# Side-chain changes in a minibinder against a DUF5615 protein

The starting design was a 64-residue minibinder that set two helices against a DUF5615 domain-containing protein from Acidobacteriota.

Target sequence: MKFLADEDLRRAIFDGVRRKLPNLDFIRVQDVGFRSFRDEIILQHAATAGRIVLSQDVSTMKVHAERRILTGKPMPGIVLIPDHLPVGRAIDDIVLIATVSREDEWVGRIQFLPL

Starting binder: QTFKEQAREIEKELPKEERIYFLKFVRKFLDFIKKNNIKPKPSEGFKMFMKLQFRLYLKKIKKA

The predicted pose of the binder on its target:
Amino acid sequence: MKFLADEDLRRAIFDGVRRKLPNLDFIRVQDVGFRSFRDEIILQHAATAGRIVLSQDVSTMKVHAERRILTGKPMPGIVLIPDHLPVGRAIDDIVLIATVSREDEWVGRIQFLPL
Amino acid sequence: QTFKEQAREIEKELPKEERIYFLKFVRKFLDFIKKNNIKPKPSEGFKMFMKLQFRLYLKKIKKA
Repeated sequence: MKFLADEDLRRAIFDGVRRKLPNLDFIRVQDVGFRSFRDEIILQHAATAGRIVLSQDVSTMKVHAERRILTGKPMPGIVLIPDHLPVGRAIDDIVLIATVSREDEWVGRIQFLPL
Repeated sequence: QTFKEQAREIEKELPKEERIYFLKFVRKFLDFIKKNNIKPKPSEGFKMFMKLQFRLYLKKIKKA
């Protein structure tokens, strides 16, 4: 399972998942030179790289993802994390996705947390 | 073998349309055992128990 966090994912969530799964392929847009890239570009890169996108920009990212589906463009798996969801719950749900599910079931899926 | 590894084995046996519901079921199950301070040990019996409980879970939400 490969993940790409957009710029607005809280550091505490990223760090908590990395702490529980230190070998997880989990990168942030700011760490790979994608800082300040538009959501459309982030989704295209994630789809090409086979990465599940993690985002706390729920409304904006959802709109871009839906537009990609409607226009027939490749769409990665997307996990949307509401700002009000406790950090610990978000960490636990991401860890569950990473450890129990398979990458191919996420392609084109938009999933809100909590599970 | 951990519980999550066992759940992963079950998950790959499921039709794709059921897999998201299995994740939701596993999340609820983990919440339950945490609240009740239960530490399940993976076994073949436990795996069969989980499969049965998942089928009951599906019946419950499908009947809605």

All structures and binding outcomes described here were predicted by computer, not measured.

On binder helix 1, K4, A7, R8 and E11 gathered around target V100, while K12 lay near the similarly charged target R102. Helix 2 placed F22 and L23 on V100, I20 on target W106 and V26 on target L96. Its K16, R27 and D31 formed salt bridges with target D104, D93 and R89, respectively.

Each variant was built from and compared with the best design so far, called the reference. Throughout, residues numbered 89 and above belong to the target, and lower numbers to the binder.

## K to H at position 24

K24, on helix 2, hydrogen-bonded to the backbone of target L115. Modelling suggested that histidine here may render the binder less potent at binding than the reference. No reliable pose emerged, leaving the cause unclear.

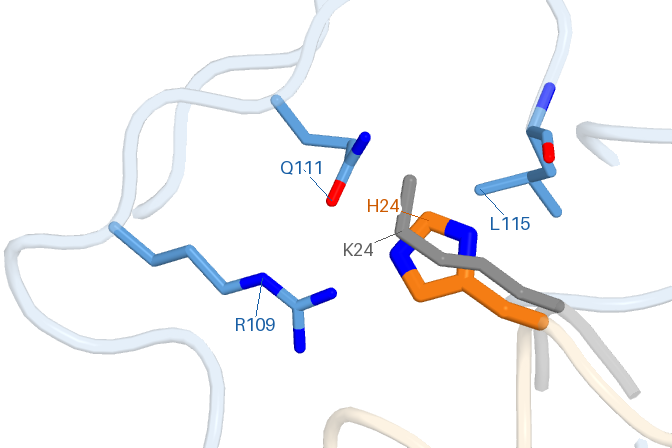
K to H at position 24 (old side chain gray, new orange), with target R109, Q111 and L115 in blue. Dashes in these pictures mark polar contacts in a single prediction; the description keeps to bonds found in a majority of the models.

## K to E at position 12, K to Y at 24 and R to W at 27

K12 touched target R102, K24 bonded to L115, and R27 bridged to D93 while resting on R89, L96 and L115. The three changes appeared to leave predicted affinity far lower. The variant could not be placed with confidence; the two bulky rings may have fitted poorly near L115.

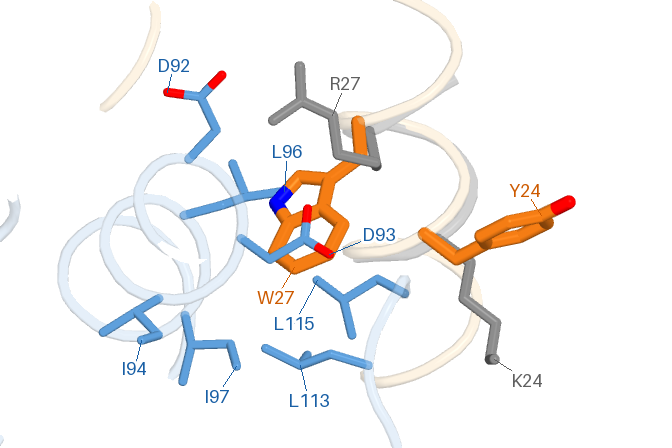
R to W at position 27 and K to Y at 24, overlaid on the reference pose near target D93, L96 and L115.

## K to Y at position 12, R to L at 27 and D to Q at 31

K12 lay against target R102, while R27 and D31 paired with D93 and R89. With all three made neutral, the binder's modelled hold loosened sharply, and its position was uncertain. Removing two salt bridges at once was a plausible cause.

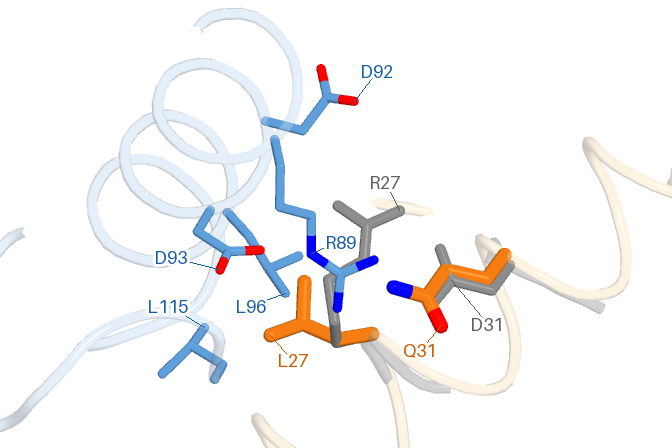
R to L at position 27 and D to Q at 31, overlaid on the reference pose near target R89 and D93.

## K to S at position 12, I to V at 20 and K to R at 24

I20 reached target W106, R109 and Q111, and the two lysines met R102 and L115. Together, the replacements were predicted to make the binder less potent. S12 still touched R102, and R24 kept the backbone bond while also leaning on L115, but V20 retained only R109. The shorter valine may have cost useful packing, although it was not tested alone.

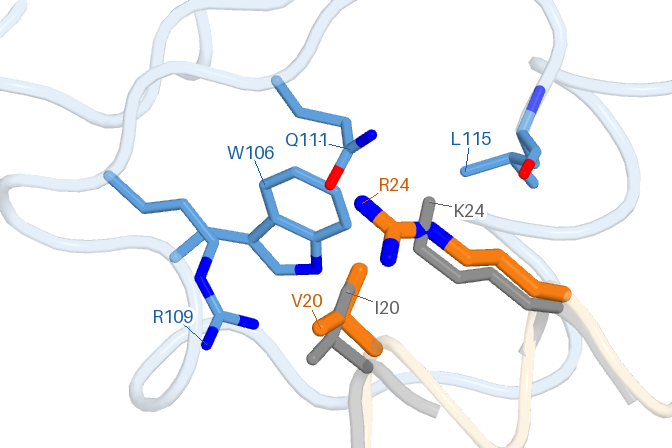
I to V at position 20 and K to R at 24, with target W106, R109, Q111 and L115.

## F to Y at position 22, V to M at 26 and L to T at 30

Along helix 2, F22 rested on target V100, V26 met L96, and L30 grazed L96. Computed affinity came out much lower after these changes, with no dependable pose. Added hydroxyl groups and altered shapes may have suited this nonpolar patch poorly.

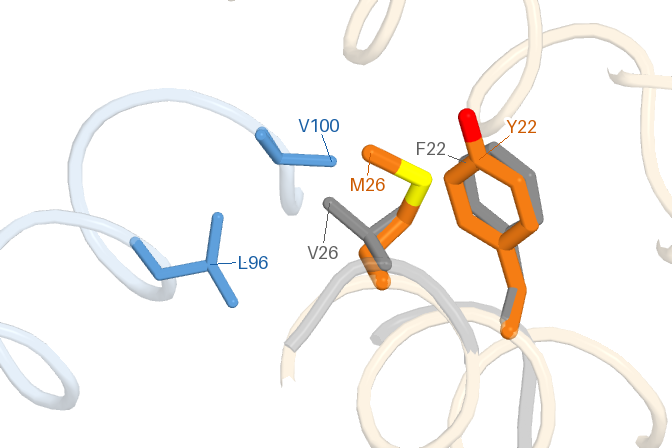
F to Y at position 22 and V to M at 26, overlaid on the reference pose near target L96 and V100.

## K to E at position 4 and R to S at 27

K4 lay on target T99 and V100, and R27 supplied the salt bridge to D93. With glutamate and serine present, the predicted hold weakened greatly. No clear binding arrangement emerged, and the effects of the two changes could not be separated.

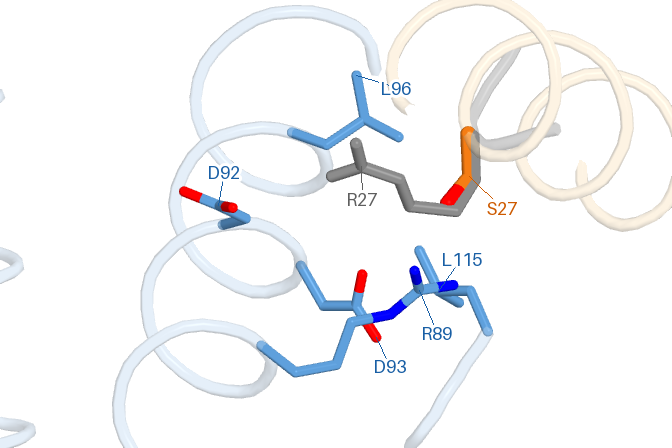
R to S at position 27, overlaid on the reference pose near target R89, D93 and L96.

## R to Y at position 8, R to K at 19 and K to V at 24

R8 touched target V100 and bonded to the S101 backbone, R19 rested on E105, and K24 bonded to L115. The variant was expected to bind far less potently than the reference. Its pose was unresolved, but lost hydrogen bonds may have contributed, since a valine side chain cannot form them.

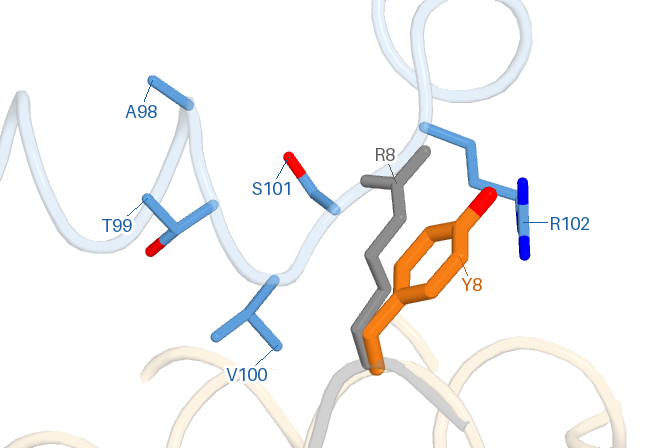
R to Y at position 8, overlaid on the reference pose near target V100, S101 and R102.

## R to H at position 19

R19, on helix 2, lay against the acidic target E105. Histidine seemed to leave predicted affinity lower. No firm pose was found; a shorter, mostly neutral side chain may have complemented this acidic area less well.

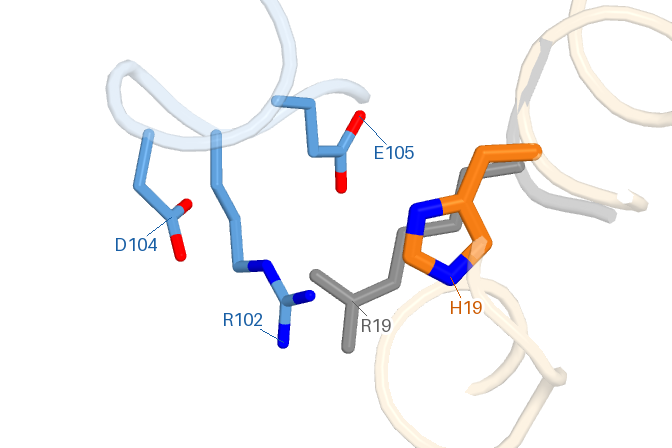
R to H at position 19, with target R102, D104 and E105.

## R to N at position 27

R27 combined its salt bridge to target D93 with packing against R89, L96 and L115. With asparagine as the only change, the modelled hold loosened greatly and the placement became unreliable. The starting design apparently depended on arginine's reach or charge here.

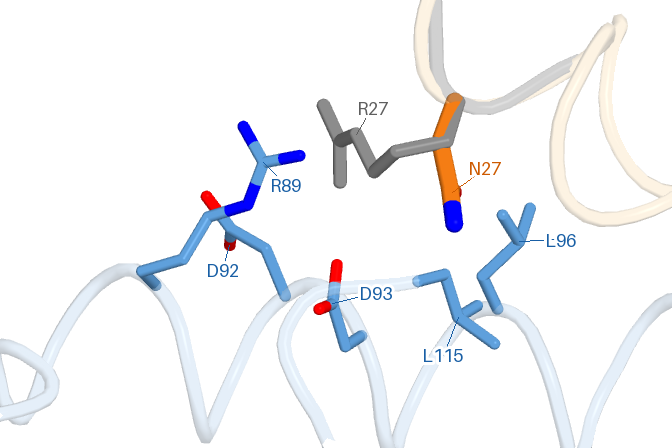
R to N at position 27, overlaid on the reference pose near target R89, D93 and L115.

## A to G at position 7

A7, on helix 1, set its methyl group against target V100. Glycine was predicted to render the binder far less potent, and gave no trustworthy pose. It removes that methyl group and tends to destabilize helices, either of which could account for the loss.

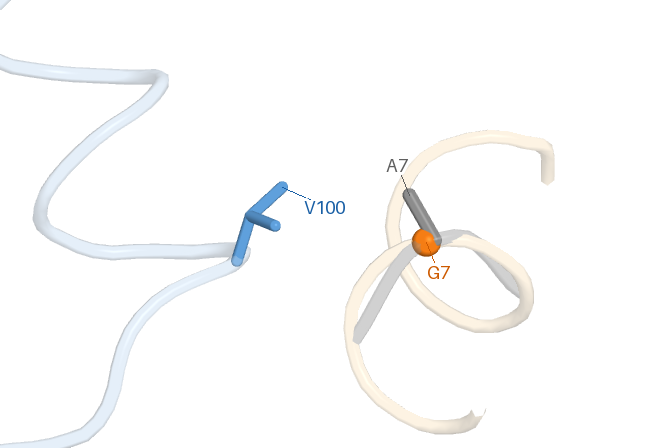
A to G at position 7, overlaid on the reference pose near target V100.

## K to Y at position 4, K to D at 12 and S to N at 43

K4 touched target T99 and V100, K12 faced the positive R102, and the loop residue S43 had no lasting target contact. The changes appeared to leave computed affinity higher, and this variant became the reference.

Y4 lay against L96 and T99, D12 formed a salt bridge with R102, and N43 still made no steady contact. Elsewhere, R8 lost its bond to S101 and R27 its packing against R89. Turning repulsion into attraction and covering a leucine with a ring may both have helped, but neither was isolated.

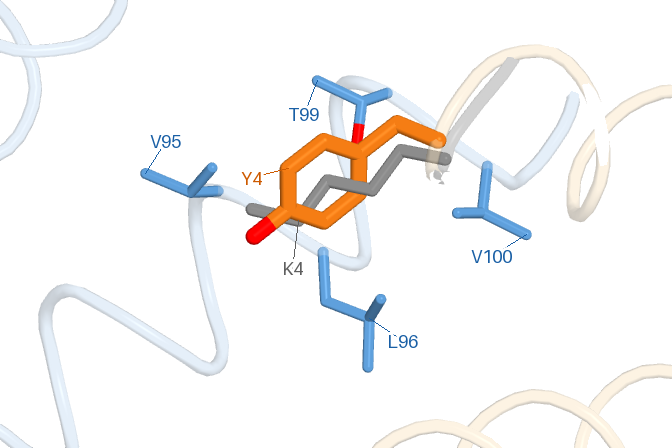
K to Y at position 4, with target V95, L96, T99 and V100.

## E to F at position 11 and K to H at 24

E11 rested on target V100 and S101, close to the likewise negative E105, while K24 now leaned on L115. With both changes present, the predicted hold tightened, and both were carried forward.

F11 spread across V100, S101, R102 and E105, and H24 touched L115 and bonded to its backbone. R8 gained backbone bonds to A98 and T99, although R19 lost its packing against E105 and I20 against Q111. Because H24 alone had been unfavorable in the starting design, F11 was the likelier contributor, perhaps by replacing repulsion with nonpolar contact. Histidine might also have behaved differently in this background.

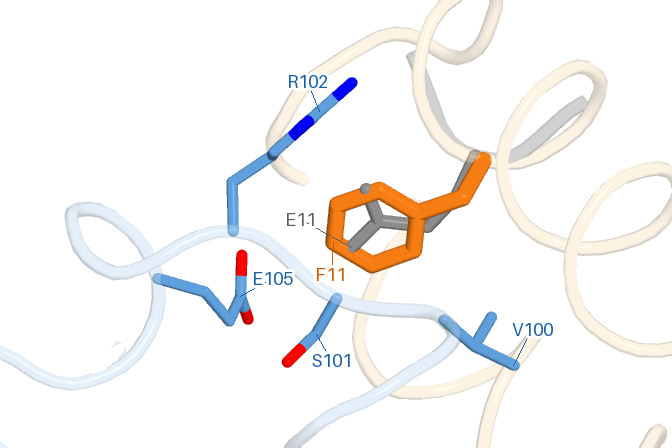
E to F at position 11, with target V100, S101, R102 and E105.

## R to W at position 8, F to Y at 11 and L to M at 23

R8 bonded to the backbone of target A98, T99 and S101. F11 and L23 both covered V100 and S101, with L23 also reaching W106. The modelled variant was a much less potent binder and had no well-defined pose. All three changes bordered V100, so the fit there was probably disturbed.

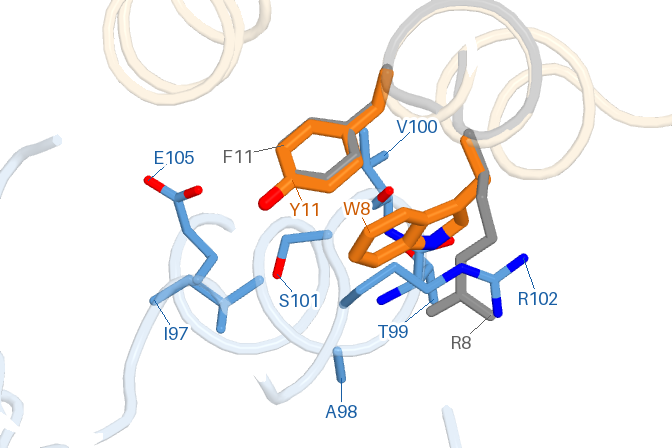
R to W at position 8 and F to Y at 11, overlaid on the reference pose near target V100, S101 and E105.

## R to V at position 19

In the reference, R19 only brushed target D104 and E105. Valine seemed to leave predicted affinity far lower, with no reliable placement. Such light contacts did not explain so large a loss; longer-range charge attraction or valine's poor fit in helices may have mattered.

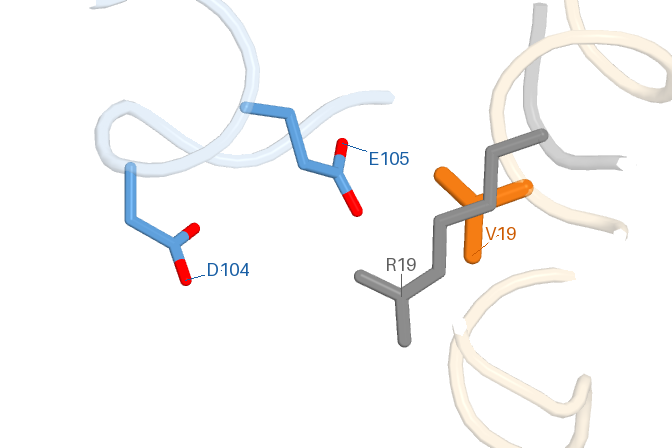
R to V at position 19, with target D104 and E105.

## R to W at position 8

Besides its backbone bonds, R8 touched target T99, V100 and R102. With tryptophan alone introduced, the computed hold loosened greatly. W8 lay on V100, S101 and R102 and bonded to S101, but the bonds to A98 and T99 were gone, and R19 now sat near the positive R102. The ring apparently could not replace arginine's spread of hydrogen-bond donors.

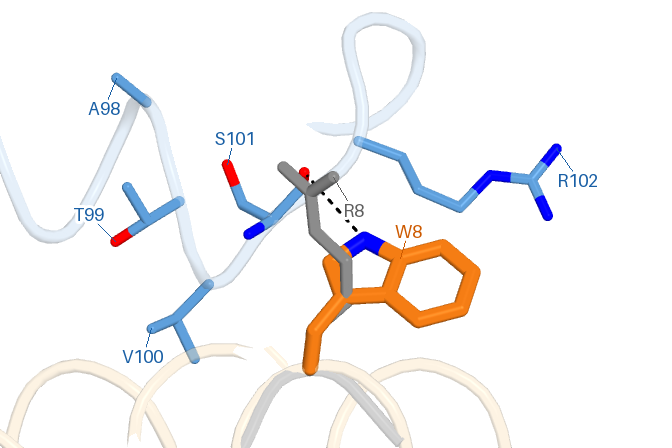
R to W at position 8, with target A98 through R102.

## R to S at position 27

R27 now touched target L96 and L115 and bonded to the L115 backbone. It remained near the positive R89, without its original bridge to D93. Serine was predicted to make the binder more potent, and the variant became the reference.

S27 hydrogen-bonded to R89 and D93 and still touched L115. Y4 traded T99 for V95, I20 gained R109 and D31 settled against R89, while R8 lost its A98 bond. Serine probably relieved repulsion while still serving both charged neighbors. It had fared very poorly alongside E4 in the starting design, perhaps because of that companion change or because arginine then had a salt bridge to lose.

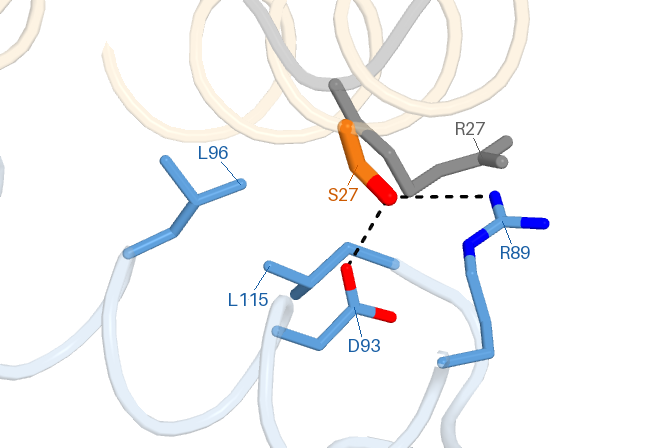
R to S at position 27, with target R89, D93, L96 and L115.

## R to K at position 8

R8 still bonded to the backbone of target T99 and S101. Lysine appeared to leave modelled affinity lower. K8 kept contact with V100 but made neither bond, and both it and R19 lay near the positive R102. This suggested that arginine's branched head mattered beyond its charge.

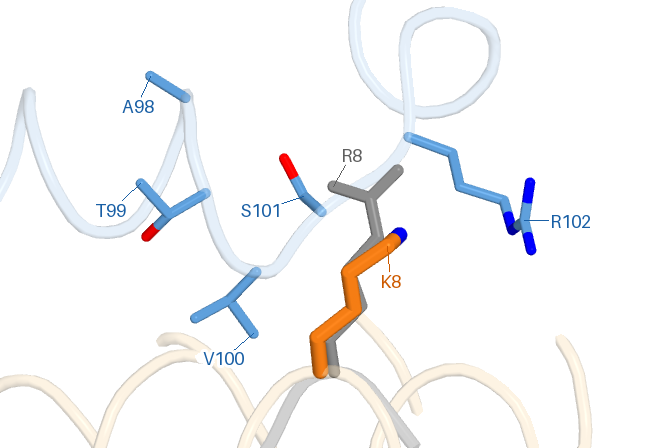
R to K at position 8, with target T99, V100, S101 and R102.

## F to L at position 22

F22 made only glancing contact with target V100. With leucine present, the predicted hold weakened sharply, and no convincing pose remained. The contact alone did not explain this; the ring may have supported the binder's own fold.

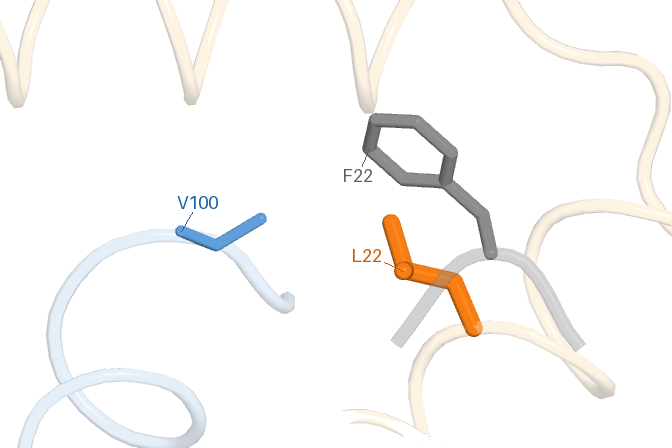
F to L at position 22, overlaid on the reference pose near target V100.

## The final design

The best design carried Y4, F11, D12, H24, S27 and N43. It was predicted to bind far better than the starting design, and its interface was modelled with confidence.

Final binder: QTFYEQAREIFDELPKEERIYFLHFVSKFLDFIKKNNIKPKPNEGFKMFMKLQFRLYLKKIKKA

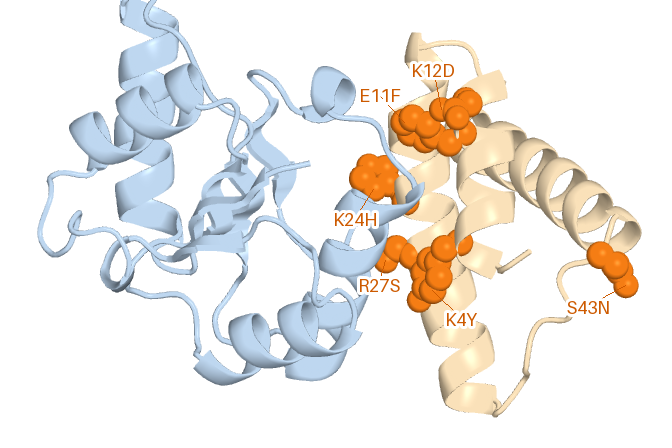
The final complex, with the target pale blue, the binder pale orange and side chains that differ from the start as orange spheres.

## What the target favored

The predictions favored nonpolar cover over target V100 from binder A7, F11 and L23, over L96 from Y4, V26 and L30, and over W106 from I20 and L23. Beside this surface, arginine at position 8 bonded to the target backbone in a way that neither lysine nor tryptophan matched.

At the edges, the favored design paired opposite charges: binder D12 with target R102, K16 with D104, D31 with R89 and K34 with D92. H24 supplied a bond to the L115 backbone. Small, polar serine suited position 27 between R89 and D93, though both it and H24 appeared in improved designs only in the company of other changes.

The predictions disfavored glycine at position 7, histidine or valine at 19, and leucine at 22, even though R19 and F22 ended with little target contact. They also suggested avoiding like-charge neighbors unless, as with R8, the residue made compensating bonds.